Refining a minibinder against a Hamadaea STAS domain protein

The target is a STAS domain-containing protein from Hamadaea.

Target sequence: MTPSDFEAWSVAGPDGEVTVFLRGELDLSAGGRARQALLGAITRGGGHLIVDVSNLAFIDATGVRDLMTAQLAAEAAGQPMRVIGAQGIVATVLRLLQFVDDADASSVPPQPPARRRGSS

Starting binder sequence: SLLVYVAMFKAKRSIVSRAKSMSDEEIQAEVDKKIVYLREVARKYGVDPEKIVSEFKEDISIAVKIAKAN

Predicted starting complex, target first:
Amino acid sequence: MTPSDFEAWSVAGPDGEVTVFLRGELDLSAGGRARQALLGAITRGGGHLIVDVSNLAFIDATGVRDLMTAQLAAEAAGQPMRVIGAQGIVATVLRLLQFVDDADASSVPPQPPARRRGSS
Amino acid sequence: SLLVYVAMFKAKRSIVSRAKSMSDEEIQAEVDKKIVYLREVARKYGVDPEKIVSEFKEDISIAVKIAKAN
């Protein structure tokens, strides 16, 4: 892997929406560029933040920390943040983060089993 | 491993969600309490506690600054 394989860029949309695109592998070699791009979009945009990870092939613990930092910053700024396009390992990580958010809620119900009582 | 980062995320969110209504002194008191907790979690799961604490301090400083500014 080379550091030049990772890219992050943003595109302004309507109503103050900003989309940040992440491409390649999000790990230590990204050098904090994802975090800088995401935080920059939060302070500039003011509207919805979309993080498009459809071209992100890999994420490690460093990358997870970057996304979580951006999520907290967006929440702190009162800006909805949404991650779209996740595939493979990235999708698995985001599903785990979603589960964390549910568990962090003060009354998190367990997911019901797939089995249904008698009528289905 | 990842469970430690989950605990760290929850700790950060707990403080950041209330940051605008807290004084700097109250925030530091909460940060100190979470540091004690995160050391215990890191030890339990075999992760370097000082690494986790250092990352938590860096991350919380950024997020609180944003929360107070907005």
């Amino acid at each position: 892997m080379t550091p030049s394989d990772f890219e992050a860029w943003s595109v302004a949309g309507p109503d103050g929406e900003v989309t940040v695109f992440l491409r390649g592998e999000l790990d230590l070699s990204a050098g904090g560029r994802a975090r800088q791009a995401l935080l920059g979009a939060i302070t500039r945009g003011g509207g919805h933040l979309i993080v498009d990870v459809s071209n992100l092939a890999f994420i490690d613990a460093t990358g997870v920390r970057d996304l979580m930092t951006a999520q907290l910053a967006a929440e702190a700024a009162g800006q909805p943040m949404r991650v779209i396009g996740a595939q493979g390992i990235v999708a698995t990580v985001l599903r785990l983060l979603q589960f964390v958010d549910d568990a962090d809620a003060s009354s998190v119900p367990p997911q019901p089993p797939a089995r249904r009582r008698g009528s289905s | 491993s990842l469970l430690v980062y989950v605990a760290m995320f929850k700790a950060k969110r707990s403080i950041v969600s209330r940051a605008k209504s807290m004084s700097d002194e109250e925030i530091q008191a909460e940060v100190d309490k979470k540091i004690v907790y995160l050391r215990e979690v890191a030890r339990k799961y075999g992760v370097d506690p000082e690494k986790i604490v250092s990352e938590f301090k860096e991350d919380i400083s950024i997020a609180v600054k944003i929360a107070k500014a907005n």

All structures and binding effects described here are predicted by computation, not measured in a laboratory.

1. Q: Ile60, in the binder's third helix, makes no steady contact with the target. What happens with I60L? A: The modelled interaction gets stronger, and this mutant becomes the baseline. Leu60 has no steady contact either, so the contacts do not explain the gain. Leucine generally suits a helix better than isoleucine, which branches close to the backbone, so the benefit may lie in the binder's own fold.

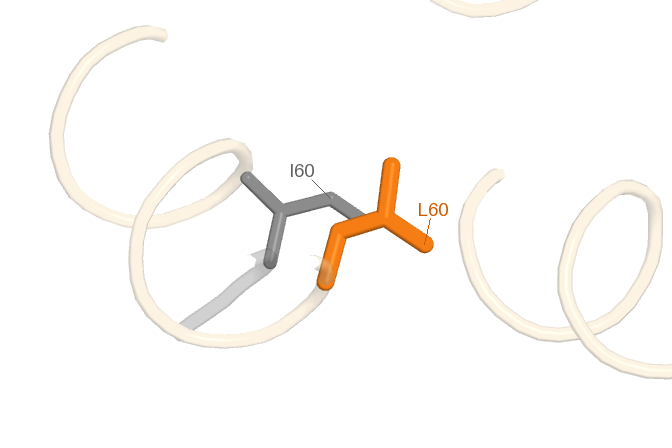
Close-up of I60L, with the old side chain gray and the new one orange; target residues, blue in these close-ups, are too distant to be drawn here. The close-ups each come from a single predicted structure, whose polar contacts are dashed; the text goes by what most predictions agree on, which may be fewer bonds.

2. Q: Phe9, in the binder's first helix, lies against the target's Met68 and Leu72. What does adding a hydroxyl group with F9Y do? A: The modelled interface holds about level, and the baseline keeps phenylalanine. Tyr9 touches the same residues and also Gln71. The aromatic ring probably does the useful work in both versions, with the hydroxyl tolerated but adding little.

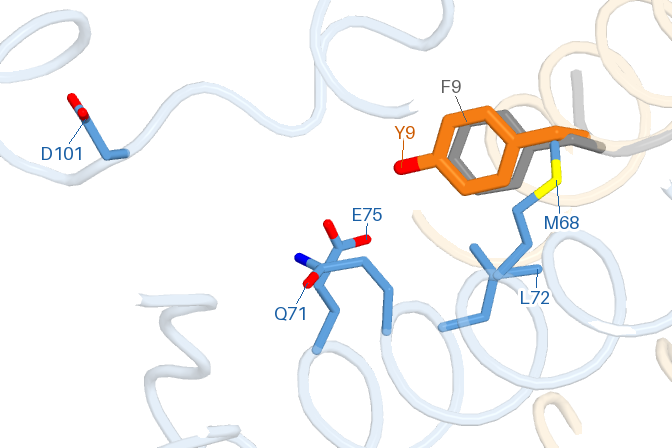
The F9Y swap with the target's Met68, Gln71, Leu72, Glu75 and Asp101.

3. Q: Glu40 sits in the binder's second helix, without lasting contact with the target. How does E40S fare? A: The modelled interaction is essentially unchanged, so the swap is not kept. Ser40 also stays clear of the target, which suggests that this negative charge matters little to the interface.

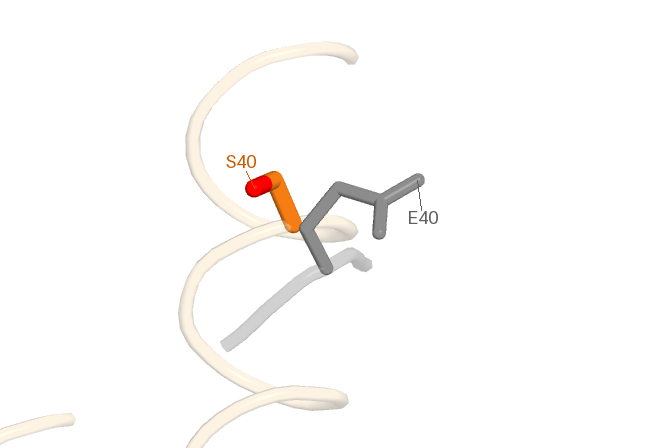
The E40S swap, with no target residue near enough to draw.

4. Q: The binder's Glu58, in the third helix, forms a salt bridge with the target's Arg65. What follows from E58L? A: The modelled interface deteriorates sharply, and Glu58 stays. The mutant cannot be placed on the target with confidence, so there are no new contacts to read. Leucine cannot pair with a positive charge, and losing that pairing is the likely cause.

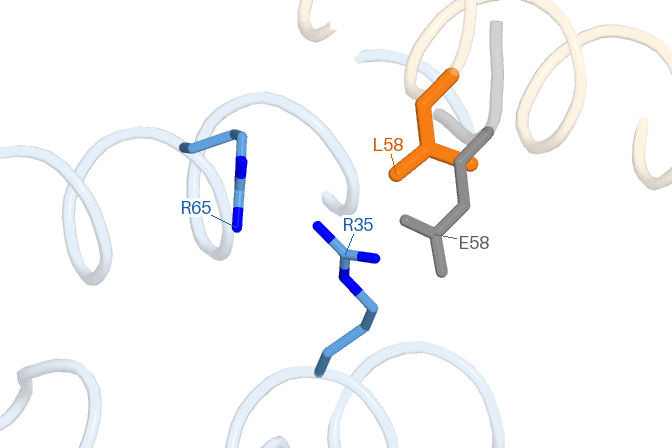
The E58L swap with the target's Arg35 and Arg65.

5. Q: From the binder's first helix, Arg13 rests on the target's Leu72 and makes salt bridges to Glu75 and Asp101. What is the effect of R13N? A: The modelled interaction gets much weaker, and the baseline stands. No reliable bound arrangement emerges. Arginine offers a long stem for packing and a positive tip for acidic partners; short, neutral asparagine presumably supplies neither, though this swap cannot separate those roles.

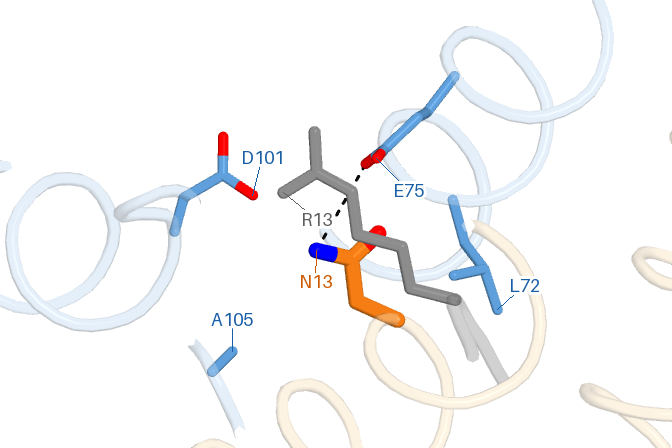
The R13N swap with the target's Leu72, Glu75, Asp101 and Ala105.

6. Q: Next door, the binder's Lys12 also leans on the target's Leu72. Where does K12L take the design? A: To a much stronger modelled interaction, and the mutant is the new baseline, carrying I60L/K12L. Leu12 still meets Leu72, while the binder's Arg13 stops packing there. Since the partner is the same, the gain probably comes from a better chemical match: leucine covers a nonpolar surface without bringing along a charge that needs water.

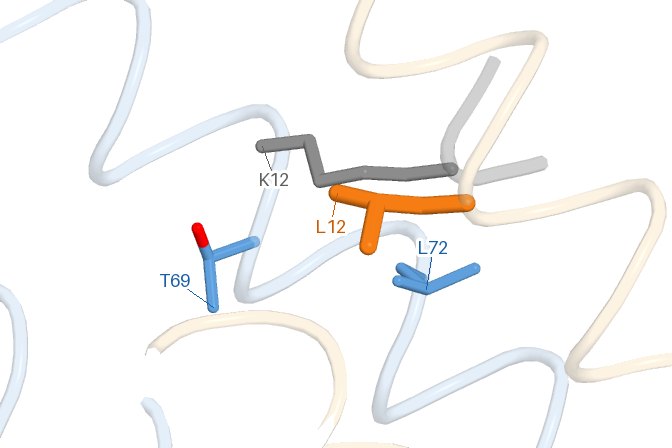
The K12L swap with the target's Thr69 and Leu72.

7. Q: Asp59, in the binder's third helix, forms salt bridges with the target's Arg35 and Arg65, and both touches and hydrogen-bonds to Thr69. What does D59L bring? A: A large deterioration of the modelled interface, so Asp59 remains. The prediction no longer settles on a trustworthy binding position. Leucine has a roughly similar shape but can form neither salt bridges nor side-chain hydrogen bonds, so it likely leaves these polar target groups without their partner.

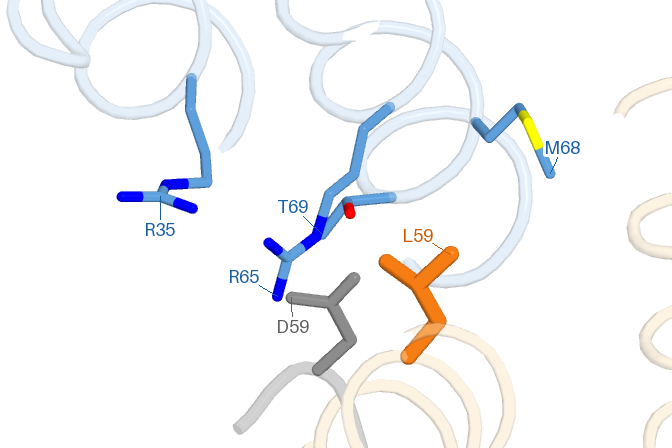
The D59L swap with the target's Arg35, Arg65, Met68 and Thr69.

8. Q: With Leu12 in place, the binder's Phe9 contacts the target's Met68, Gln71 and Leu72. How does F9Y behave in this setting? A: Again the modelled interaction barely moves, and Phe9 is retained. Tyr9 has the same partners, and the binder's Arg13 returns to Leu72. The similar result on both backgrounds supports the idea that the ring matters more than the hydroxyl.

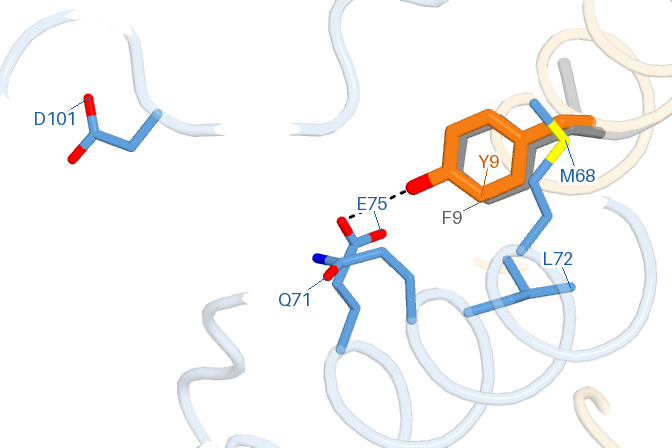
The F9Y swap on the Leu12 background, with the target's Met68, Gln71, Leu72, Glu75 and Asp101.

9. Q: Tyr5, in the binder's first helix, lies across the target's Ala61 and Arg65. What comes of Y5M? A: The modelled interaction gets weaker, and the swap is dropped. Met5 keeps Arg65 but loses Ala61, although the binder's Arg13 regains its contact with Leu72. A broad, rigid ring seems to span this surface better than a narrow, flexible chain, and aromatic rings are also good partners for arginine.

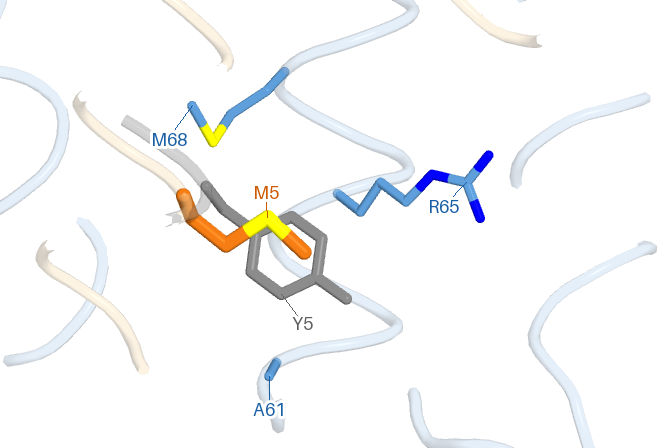
The Y5M swap with the target's Ala61, Arg65 and Met68.

10. Q: Lys57 belongs to the binder's third helix and has no consistent target partner. What does K57R do? A: It leaves the modelled interface much as it was, and the baseline keeps lysine. Arg57 finds no steady partner either. Exchanging one long, positive side chain for another probably gives the target little to notice.

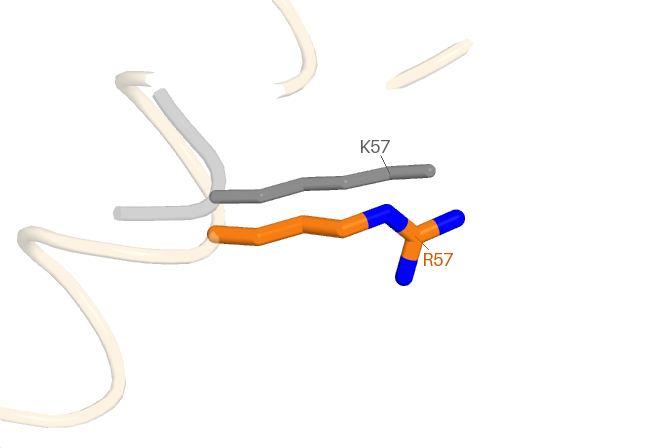
The K57R swap, with no target residue within drawing range.

11. Q: Near the start of the binder's first helix, Leu2 nestles against the target's Ala61 and Val64. How does L2F compare? A: The modelled interaction is about as strong as before, and Leu2 stays. Phe2 keeps those partners and reaches the target's Asp60 and Val93, while the binder's Val6 picks up Leu97. More contacts need not mean a better design; leucine may already provide the nonpolar coverage that counts here.

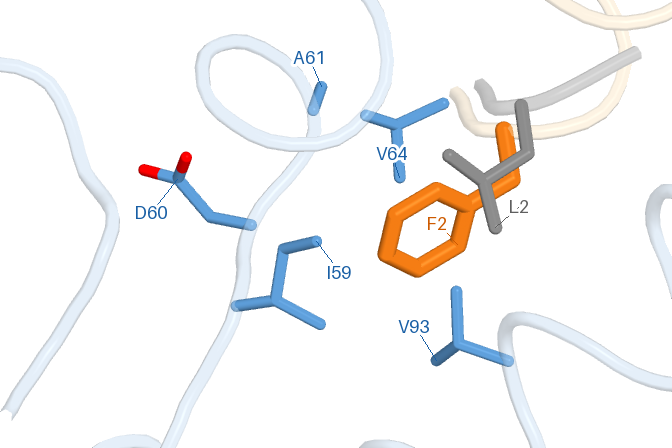
The L2F swap with the target's Ile59, Asp60, Ala61, Val64 and Val93.

12. Q: The binder's Asp59 engages the target's Arg35, Arg65 and Thr69. What happens when D59E lengthens it by one carbon at the same charge? A: The modelled interface deteriorates greatly, and the baseline is untouched. Glu59 keeps the Arg65 salt bridge and the Thr69 hydrogen bond, and packs against Arg65, but loses Arg35 and the packing on Thr69. Elsewhere, the binder's Leu2, Met8 and Val16 lose contact with the target's Val64, Arg65 and Leu72, respectively. The extra length may push the binder out of register. Taken with D59L, this suggests that the site needs both aspartate's charge and its short reach.

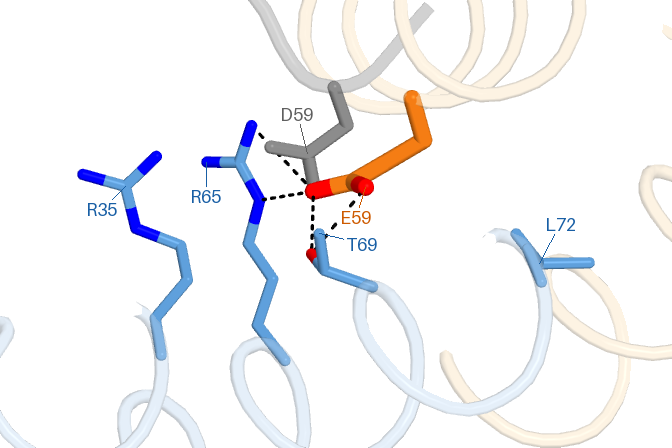
The D59E swap with the target's Arg35, Arg65, Thr69 and Leu72.

13. Q: Consider again the binder's Phe9, set against the target's Met68, Gln71 and Leu72. What is the result of F9W? A: A weaker modelled interaction, so phenylalanine is kept. Trp9 still touches Met68 and hydrogen-bonds to its backbone, and the binder's Arg13 packs against Leu72 again, but position 9 loses Gln71 and Leu72. Since tyrosine is tolerated, the site appears to fit a single ring better than a fused one, and the new hydrogen bond apparently does not make up the difference.

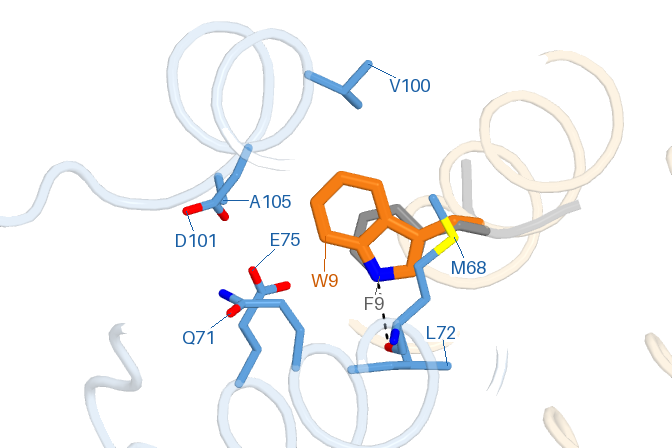
The F9W swap with the target's Met68, Gln71, Leu72, Glu75, Val100, Asp101 and Ala105.

14. Q: Toward the end of the binder's third helix, Ala67 only grazes the target's Ala76. What does A67D change? A: The modelled interaction becomes far weaker, and Ala67 remains. Asp67 likewise just brushes Ala76, and the binder's Phe9 gains the target's Val100, so the contacts do not account for the drop. Possibly a charge is costly beside this nonpolar surface, where it has no partner, or aspartate unsettles a helix that alanine supports.

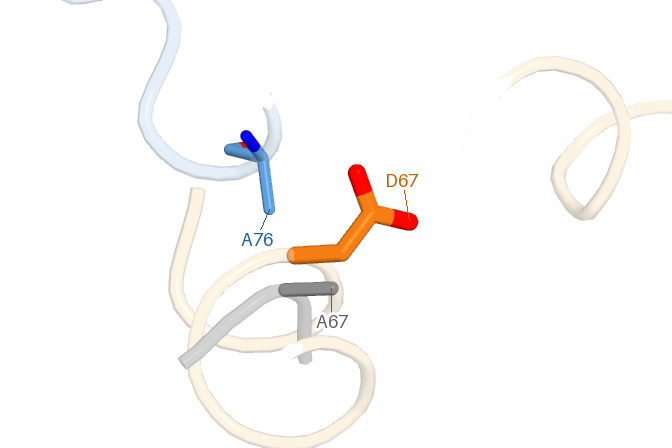
The A67D swap with the target's Ala76.

15. Q: A turn earlier in that helix, the binder's Ala63 touches the target's Leu72. How does A63L turn out? A: The modelled interface improves, and the baseline now carries I60L/K12L/A63L. Leu63 spreads over Thr69, Leu72 and Ala73. Around it, the binder's Arg13 regains Leu72, Val16 loses that contact, and Asp59 no longer packs against Thr69. The larger nonpolar side chain probably fills space that alanine leaves open along the target helix.

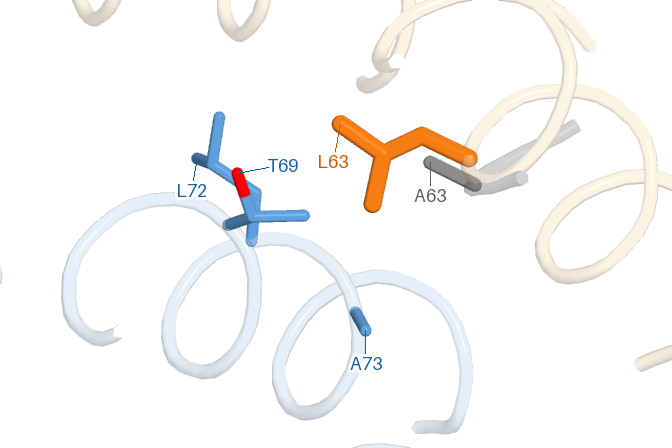
The A63L swap with the target's Thr69, Leu72 and Ala73.

16. Q: The binder's Leu2 still sits on the target's Ala61 and Val64. What is the effect of L2A? A: The modelled interaction gets weaker, so the baseline keeps leucine. Ala2 loses both partners and makes only glancing contact with the target's Leu96. Read alongside L2F, this implies that the position needs enough nonpolar bulk to reach the surface, with no clear reward for exceeding leucine.

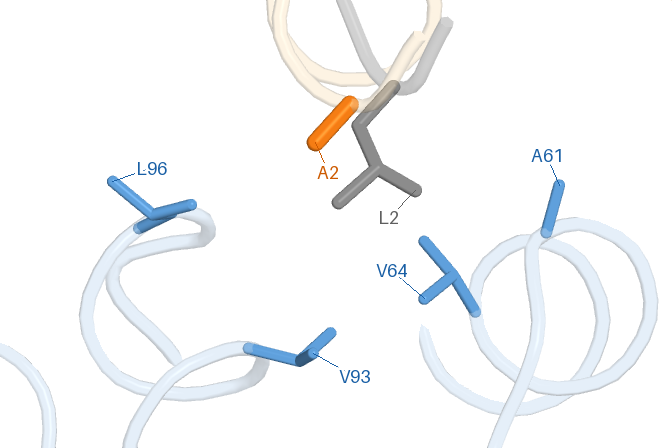
The L2A swap with the target's Ala61, Val64, Val93 and Leu96.

17. Q: Ile62, in the binder's third helix, lightly brushes the target's Arg35 and Leu39. What does I62L do? A: The modelled interface shows no real change, and the swap is not adopted. Leu62 settles more firmly against Leu39. These side chains are equal in size and similarly nonpolar, and either seems adequate here.

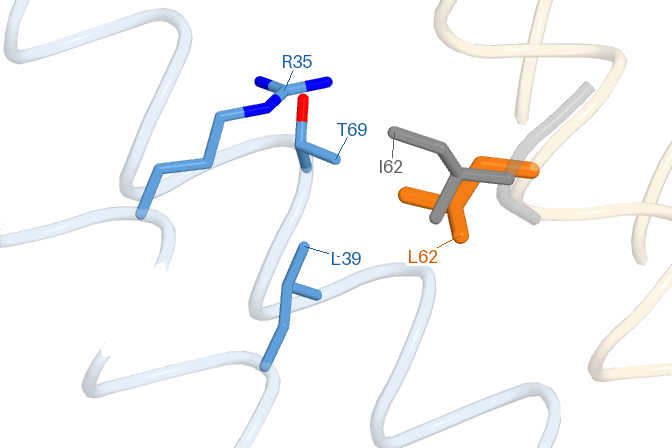
The I62L swap with the target's Arg35, Leu39 and Thr69.

The best design overall is the I60L/K12L/A63L mutant. Its modelled interaction is far stronger than that of the starting binder, and its interface is predicted with confidence.

Final binder sequence: SLLVYVAMFKALRSIVSRAKSMSDEEIQAEVDKKIVYLREVARKYGVDPEKIVSEFKEDLSILVKIAKAN

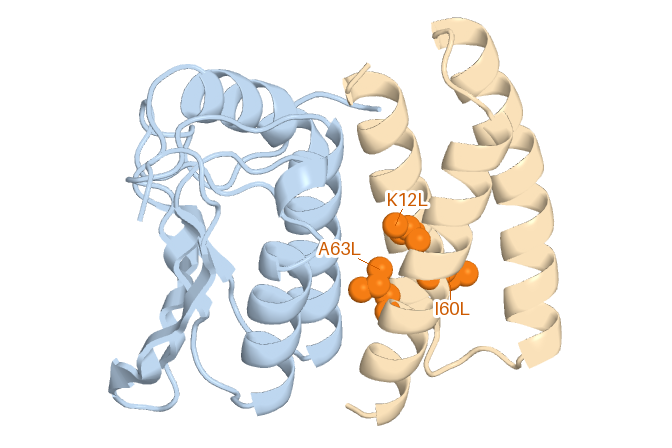
The whole final complex, with the target pale blue, the binder pale orange and the side chains that differ from the start shown as orange spheres.

What does this target want from a binder? The predictions favor nonpolar coverage around the target's Leu72, supplied by the binder's first and third helices: leucine at positions 12 and 63, and a single aromatic ring at 9. They also favor keeping Tyr5 across the target's Ala61 and Arg65, and leucine or phenylalanine at binder position 2. Leucine is preferred to isoleucine at binder position 60, though it has no steady target contact.

Beside this packing, the predictions favor well-placed charges. The binder's Glu58 pairs with the target's Arg65, and its short Asp59 links Arg35, Arg65 and Thr69. The binder's Arg13 reaches the target's acidic residues, pairing with Asp102 in the final model. Binder residues Val6, Glu55, Ile66 and Asn70 also contact the target, but their preferences are untested.

The predictions argue against removing the binder's charges at 13, 58 or 59, lengthening Asp59, shrinking Leu2 to alanine, and placing methionine at 5, tryptophan at 9 or aspartate at 67. Added nonpolar surface is favored where it meets the patch around Leu72, provided the neighboring salt bridges are preserved.